Editing a nanobody against potassium transporter TrkA

The target is potassium transporter TrkA, or possibly one domain of it: MELLKSELPGVGMKYQLETKAGSNFIIVHHEDGRREIYCSDPEDQESLIFIAELEDEECMLLSSIIGGWNER

The binder is a nanobody, numbered sequentially rather than by an antibody scheme, and it starts as: EVQLVESGGGLVQAGGSLRLSCAASGFSLRNFVMGWYRQAPGKQRVVVASIFIASGGDYPDSVKGRFTISRDNAKNTVYLQMNSLKPEDTAVYYCAKLSLSSDDDVSHWGQGTQVTVSS

Every structure and outcome here is a prediction, and none comes from a measurement.

Problem: Round 1 makes I53L+S107F in the binder's CDR2 and CDR3. What comes of reshaping one hydrophobic side chain and adding another?

Solution: Predicted affinity is about the same, so the starting design remains the incumbent, the best design so far. L53 keeps the packing on target Y38 and L48, reaches target F50, and adds a backbone hydrogen bond to Y38. F107 settles against target E46, but binder S99 leaves that residue and binder L100 leaves target L8. The gains and losses may cancel.

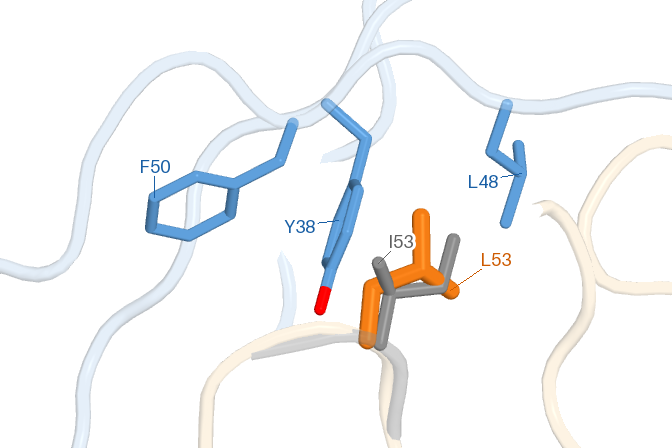
I53L beside target Y38, L48 and F50, with the old side chain gray, the new one orange and target residues blue. These views use one predicted model apiece and draw its polar contacts as dashes; the description keeps to bonds found in a majority of the models.

Problem: Round 2 tries S55I+L100T. What if CDR2 becomes more hydrophobic and CDR3 less so?

Solution: Predicted affinity decreases sharply, and the pair is discarded. In the incumbent, S55 hydrogen-bonds to target R34 and E36, while L100 lies against target L8, K14, I26 and L48. The variant cannot be placed reliably on the target. Isoleucine lacks serine's hydroxyl and threonine offers less nonpolar surface than leucine, so either edit could be responsible.

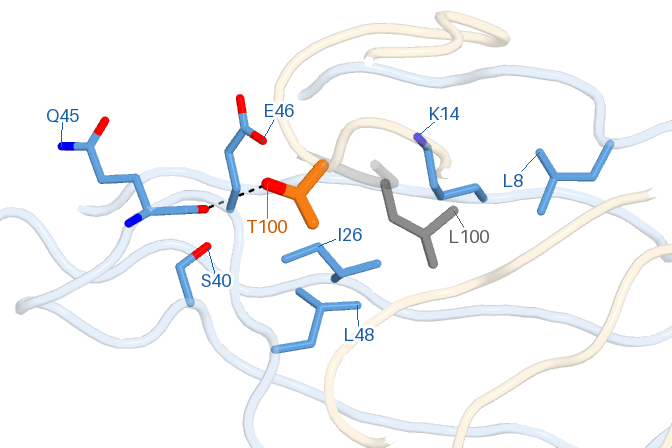
L100T among target L8, K14, I26 and L48.

Problem: Round 3 makes S99N in CDR3. Does trading a hydroxyl for an amide matter?

Solution: Predicted affinity is higher, and this design becomes the incumbent. Both serine and asparagine rest against target E46. The longer side chain may fit there more closely, but the contacts do not explain the gain.

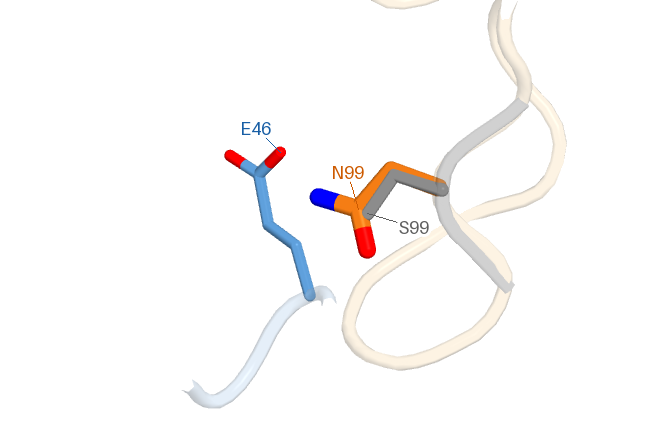
S99N next to target E46.

Problem: Round 4 moves a negative charge from CDR2 to CDR3 with D58G+N99D. How does the design fare?

Solution: Predicted affinity is far lower, with no dependable model of the complex, and the incumbent stays. Glycine removes a side chain that touches target V11, hydrogen-bonds to target H30 and forms a salt bridge with target R34. D99 would put an acid beside target E46. Lost attraction and new repulsion are both plausible, and this round cannot separate them.

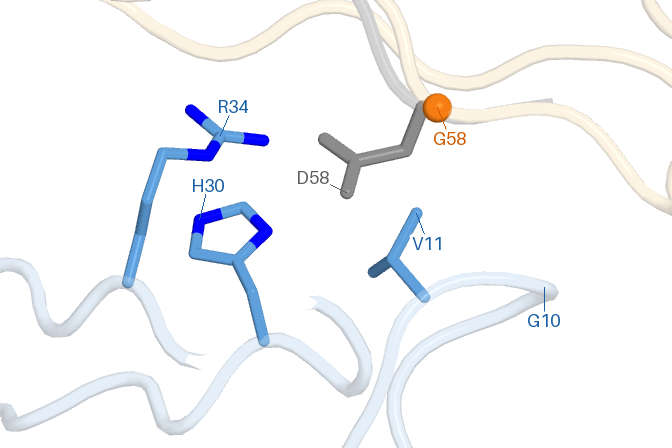
D58G with target V11, H30 and R34.

Problem: Round 5 neutralizes a CDR3 acid with D104N. What follows?

Solution: Predicted affinity hardly moves, and the edit is not kept. D104 has no stable partner, whereas N104 hydrogen-bonds to target S6 and K14 and lies against target L8 and K14. Meanwhile binder L100 loses target L8 and I26, so the loop seems to exchange one hold for another.

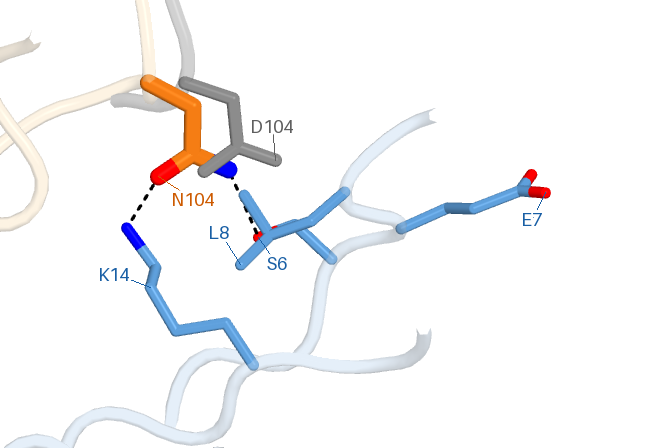
D104N near target S6, L8 and K14.

Problem: Round 6 brings N31V+F52Y. What do a valine in CDR1 and an extra hydroxyl in CDR2 do?

Solution: They lower predicted affinity greatly, and both are dropped. V31 keeps the backbone hydrogen bond to target L48 and adds contact with target S47. Y52 meets target V11, V28, H30 and Y38, just as phenylalanine does. Binder S55 gains contacts with target R34 and E36, while L100 loses target L8. None of this clearly explains so large a fall. Burying a hydroxyl in a mostly nonpolar site may be costly, but that edit is not tested alone.

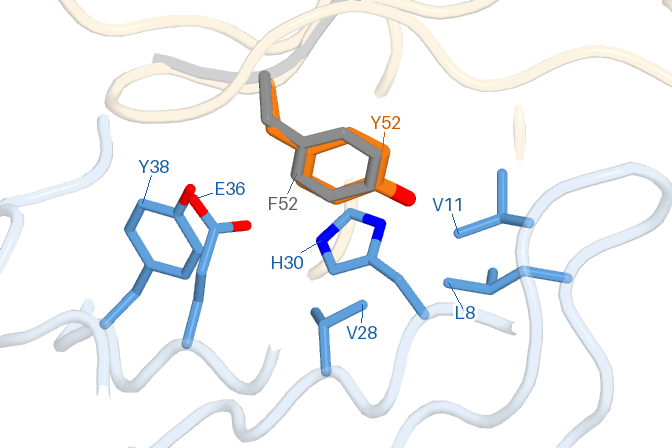
F52Y among target V11, V28, H30 and Y38.

Problem: Round 7 turns neighboring CDR2 glycines into acids with G56E+G57D. Which way does the prediction go?

Solution: Predicted affinity decreases, so the glycines stay. E56 forms a salt bridge with target R34 but also approaches the target acids E36 and E53. The backbone hydrogen bond to R34 passes from binder position 56 to 57, and binder S55 loses its bonds to target R34 and E36. Repulsion, or the loss of glycine's flexibility, may outweigh the new charge pair.

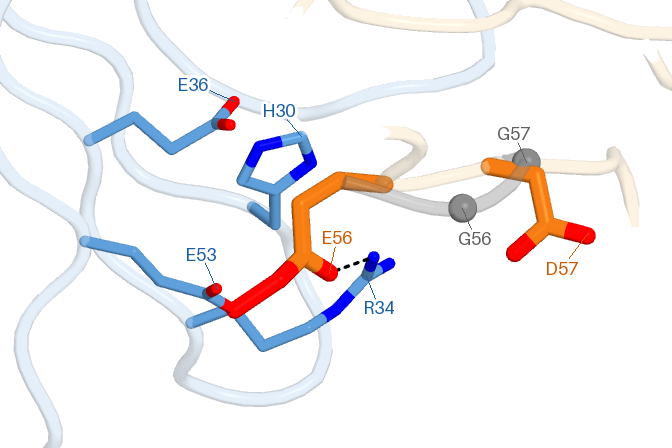
G56E+G57D with target R34, E36 and E53.

Problem: Round 8 enlarges residues in CDR2 and CDR3 through A54R+S101F. What does the added bulk do?

Solution: Predicted affinity increases, and both edits enter the incumbent. R54 leans on target F50, as alanine does. At binder position 101, hydrogen bonds to target Q16 and Q45 give way to a ring lying against target N24, I26, S40, E46 and L48. Covering that surface is a plausible source of the gain, although the arginine could also contribute.

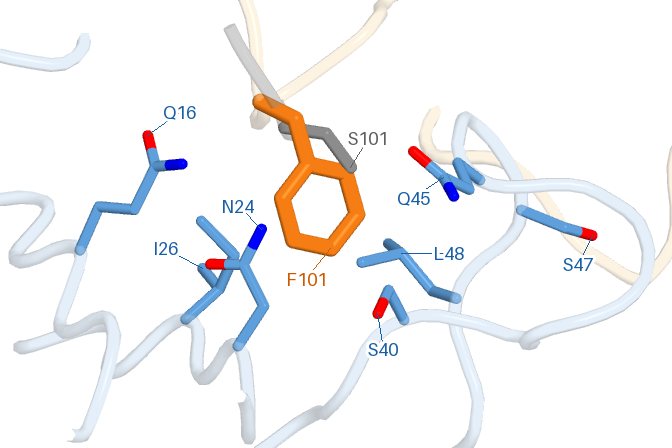
S101F among target Q16, N24, I26, S40 and L48.

Problem: Round 9 makes N31K. Does a positive charge in CDR1 change anything?

Solution: Predicted affinity stays level, and the incumbent keeps N31. Lysine adds contact with target S47 and preserves the hydrogen bond to target L48. That bond joins the two backbones, so it needs no particular side chain.

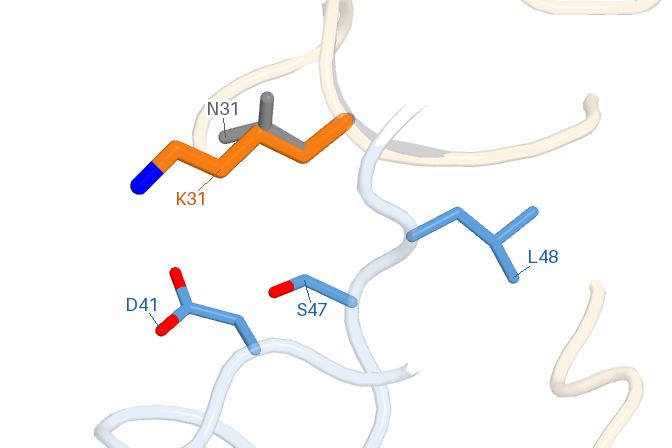
N31K beside target D41, S47 and L48.

Problem: Round 10 puts arginine at the same place with N31R. How does it compare?

Solution: Again predicted affinity is essentially unchanged, and the edit is left behind. R31 touches target S47, keeps the backbone bond to target L48 and forms a salt bridge with target D41. Such a bridge may only repay the cost of drawing both charges out of water.

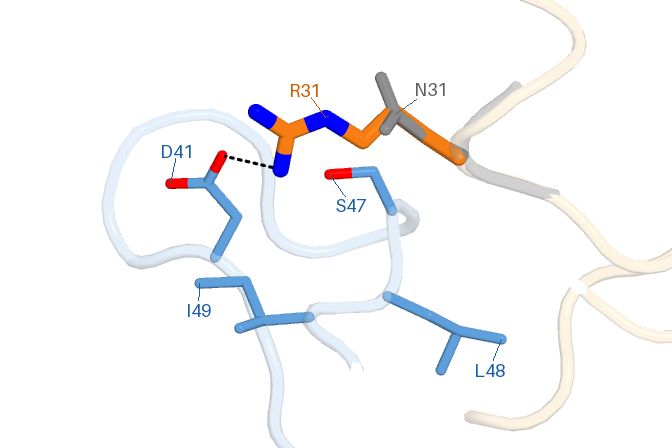
N31R beside target D41, S47, L48 and I49.

Problem: Round 11 combines D58W+F101L. What happens when CDR2 gains an aromatic side chain and CDR3 gives one up?

Solution: A large decrease in predicted affinity leaves the incumbent in place. No trustworthy bound arrangement emerges, so only the old contacts offer clues. Tryptophan cannot reproduce the salt bridge from D58 to target R34, and leucine may cover less of the target surface around I26 and L48. Both rounds that replace D58 fare badly, though each includes a second edit.

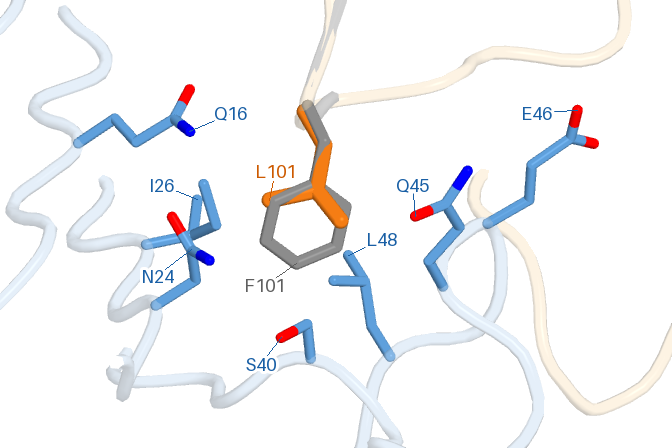
F101L among target N24, I26, S40, E46 and L48.

Problem: Round 12 makes I53L+G57T, both in CDR2. How does the leucine from round 1 fare in different company?

Solution: Predicted affinity is higher, and the pair is carried forward. L53 lies against target Y38 and L48, like the isoleucine before it. G57 only grazes target R34, whereas T57 makes a backbone hydrogen bond to it, and binder S55 gives up its contacts with target R34 and E36. Threonine may steady the loop. Round 1 hints that leucine adds little, but neither round isolates it.

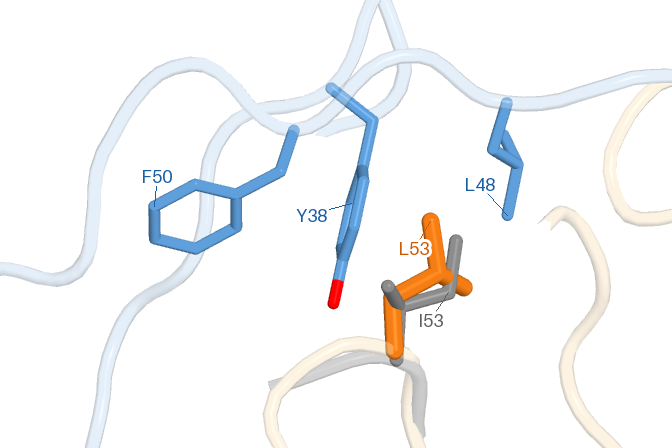
I53L with target Y38, L48 and F50.

Problem: Round 13 goes from the smallest residue to the largest with G56W in CDR2. What is the effect?

Solution: Predicted affinity is lower, and G56 is retained. Glycine scarcely meets target R34, while tryptophan spreads over target H30, D32 and R34 and hydrogen-bonds to H30. However, binder T57 loses its backbone bond to R34 and binder D58 loses its salt bridge. The new contacts appear to displace more valuable ones.

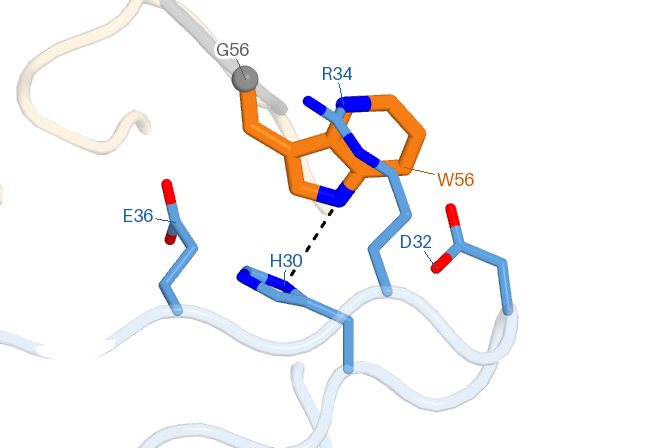
G56W against target H30, D32 and R34.

Problem: Round 14 tries G56S. What does a small polar side chain do here?

Solution: There is no clear change in predicted affinity, so the incumbent stands. S56 hydrogen-bonds to target R34, and the bonds from binder T57 and D58 survive. Set beside glutamate and tryptophan, serine suggests that this position accommodates small residues best.

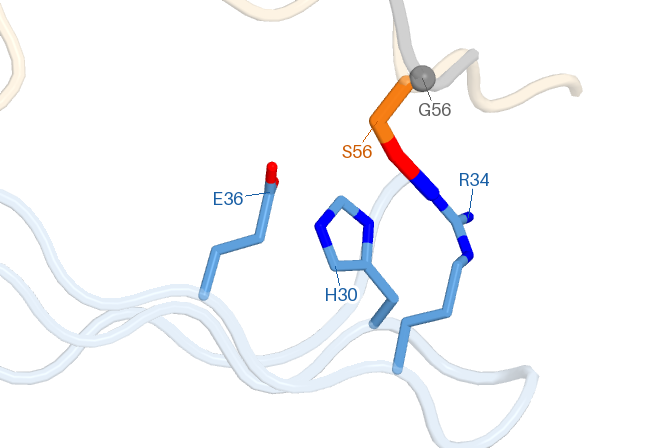
G56S near target H30, R34 and E36.

Problem: Round 15 makes F52L+S102E. How do an aliphatic residue in CDR2 and an acid in CDR3 perform?

Solution: Predicted affinity decreases steeply, and neither is adopted. L52 still touches target V11, V28, H30 and Y38 and also reaches target E36, while E102 keeps the backbone bond to target K14. The contacts leave the fall unexplained. Leucine may fill the site less well than a flat ring, or the new charge may carry a cost.

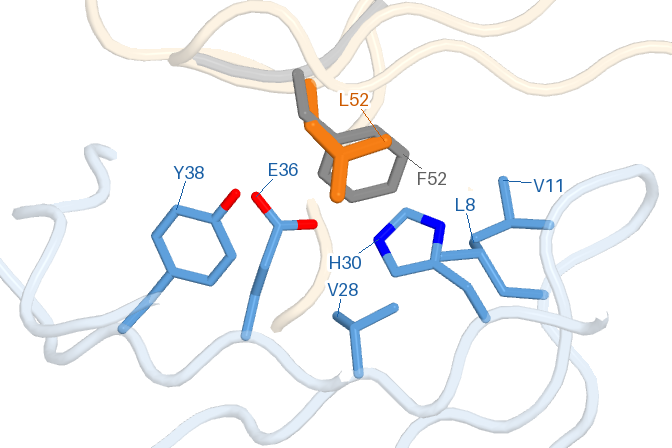
F52L among target V11, V28, H30, E36 and Y38.

Problem: Round 16 returns to N31K, now with L53 and T57 in the binder. Does the setting alter the answer?

Solution: Predicted affinity is once more about equal, and lysine is not taken up. N31 by now touches target S47 as well as bonding to the backbone of target L48, and K31 simply does the same.

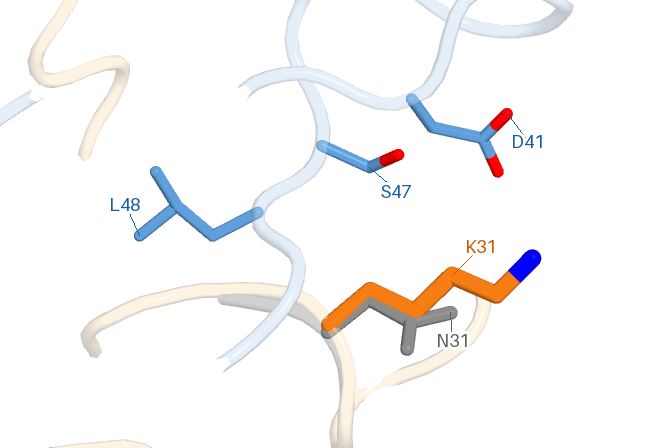
N31K with target D41, S47 and L48.

Problem: Round 17 makes N31T. What about a short, branched side chain bearing a hydroxyl?

Solution: Predicted affinity holds steady, and so does the incumbent. T31 keeps asparagine's contacts and adds a hydrogen bond to target S47, while binder N99 gains one to target E46. These bonds may merely replace ones made with water.

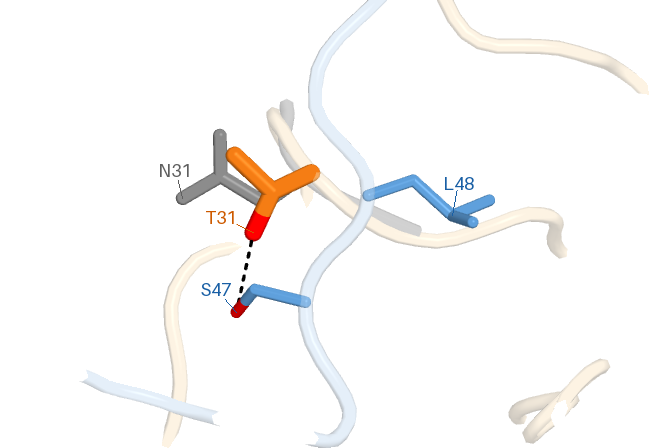
N31T beside target S47 and L48.

Problem: Round 18 pairs N31F+F52H. What results from phenylalanine in CDR1 and histidine in CDR2?

Solution: Predicted affinity is much lower, and the pair is rejected. F31 preserves the contacts with target S47 and L48. H52 stays on target H30 and hydrogen-bonds to target E36, but loses target V11, V28 and Y38. That lost packing is the likelier cause, given how well position 31 tolerates single edits, although F31 is never tested alone.

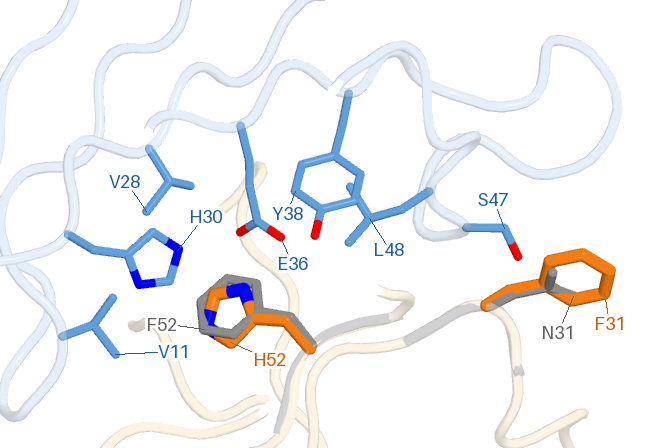
N31F+F52H with target V11, V28, H30, E36, Y38, S47 and L48.

The best design overall is the incumbent from round 12, carrying I53L+A54R+G57T+S99N+S101F. Its predicted affinity is far higher than that of the starting design, and its interface is modelled with confidence.

Its sequence is: EVQLVESGGGLVQAGGSLRLSCAASGFSLRNFVMGWYRQAPGKQRVVVASIFLRSGTDYPDSVKGRFTISRDNAKNTVYLQMNSLKPEDTAVYYCAKLNLFSDDDVSHWGQGTQVTVSS

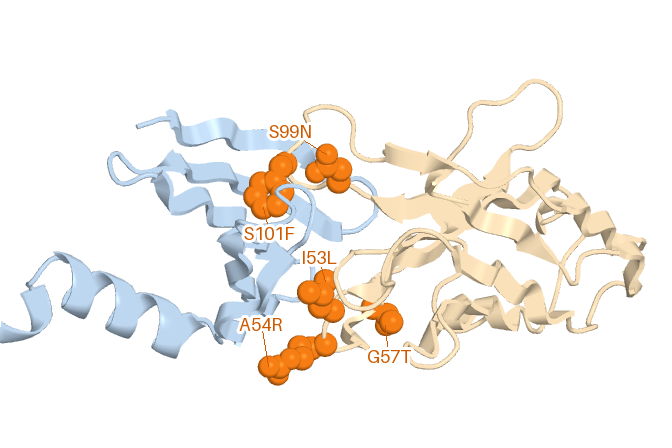
The whole final complex, with the target pale blue, the binder pale orange and side chains that differ from the start as orange spheres.

What, then, does this target want from a binder? In CDR2, the predictions favor phenylalanine at 52 against target V11, V28, H30 and Y38, and aspartate at 58 facing target H30 and R34. Every design that changes either has far lower predicted affinity, though always with another edit present. Between them, the favored loop has an aliphatic residue at 53 on target Y38 and L48, arginine at 54 on target F50, a small residue at 56, and threonine at 57 with its backbone bonded to target R34. The arginine and threonine are each supported only as part of a pair.

In CDR3, the predictions favor large hydrophobic side chains, L100 and F101, over the target surface around I26 and L48. Beside target E46 they favor a neutral asparagine at 99, with binder K97 supplying a salt bridge that no round tests. In CDR1, position 31 bonds to target L48 through its backbone and accepts asparagine, lysine, arginine or threonine.

The predictions argue against bulk at binder position 56, against added acids near target E36, E46 or E53, and against shrinking the hydrophobic residues of CDR3. They also give little reward for an extra hydrogen bond or salt bridge as such, so a new contact is best judged together with whatever it displaces.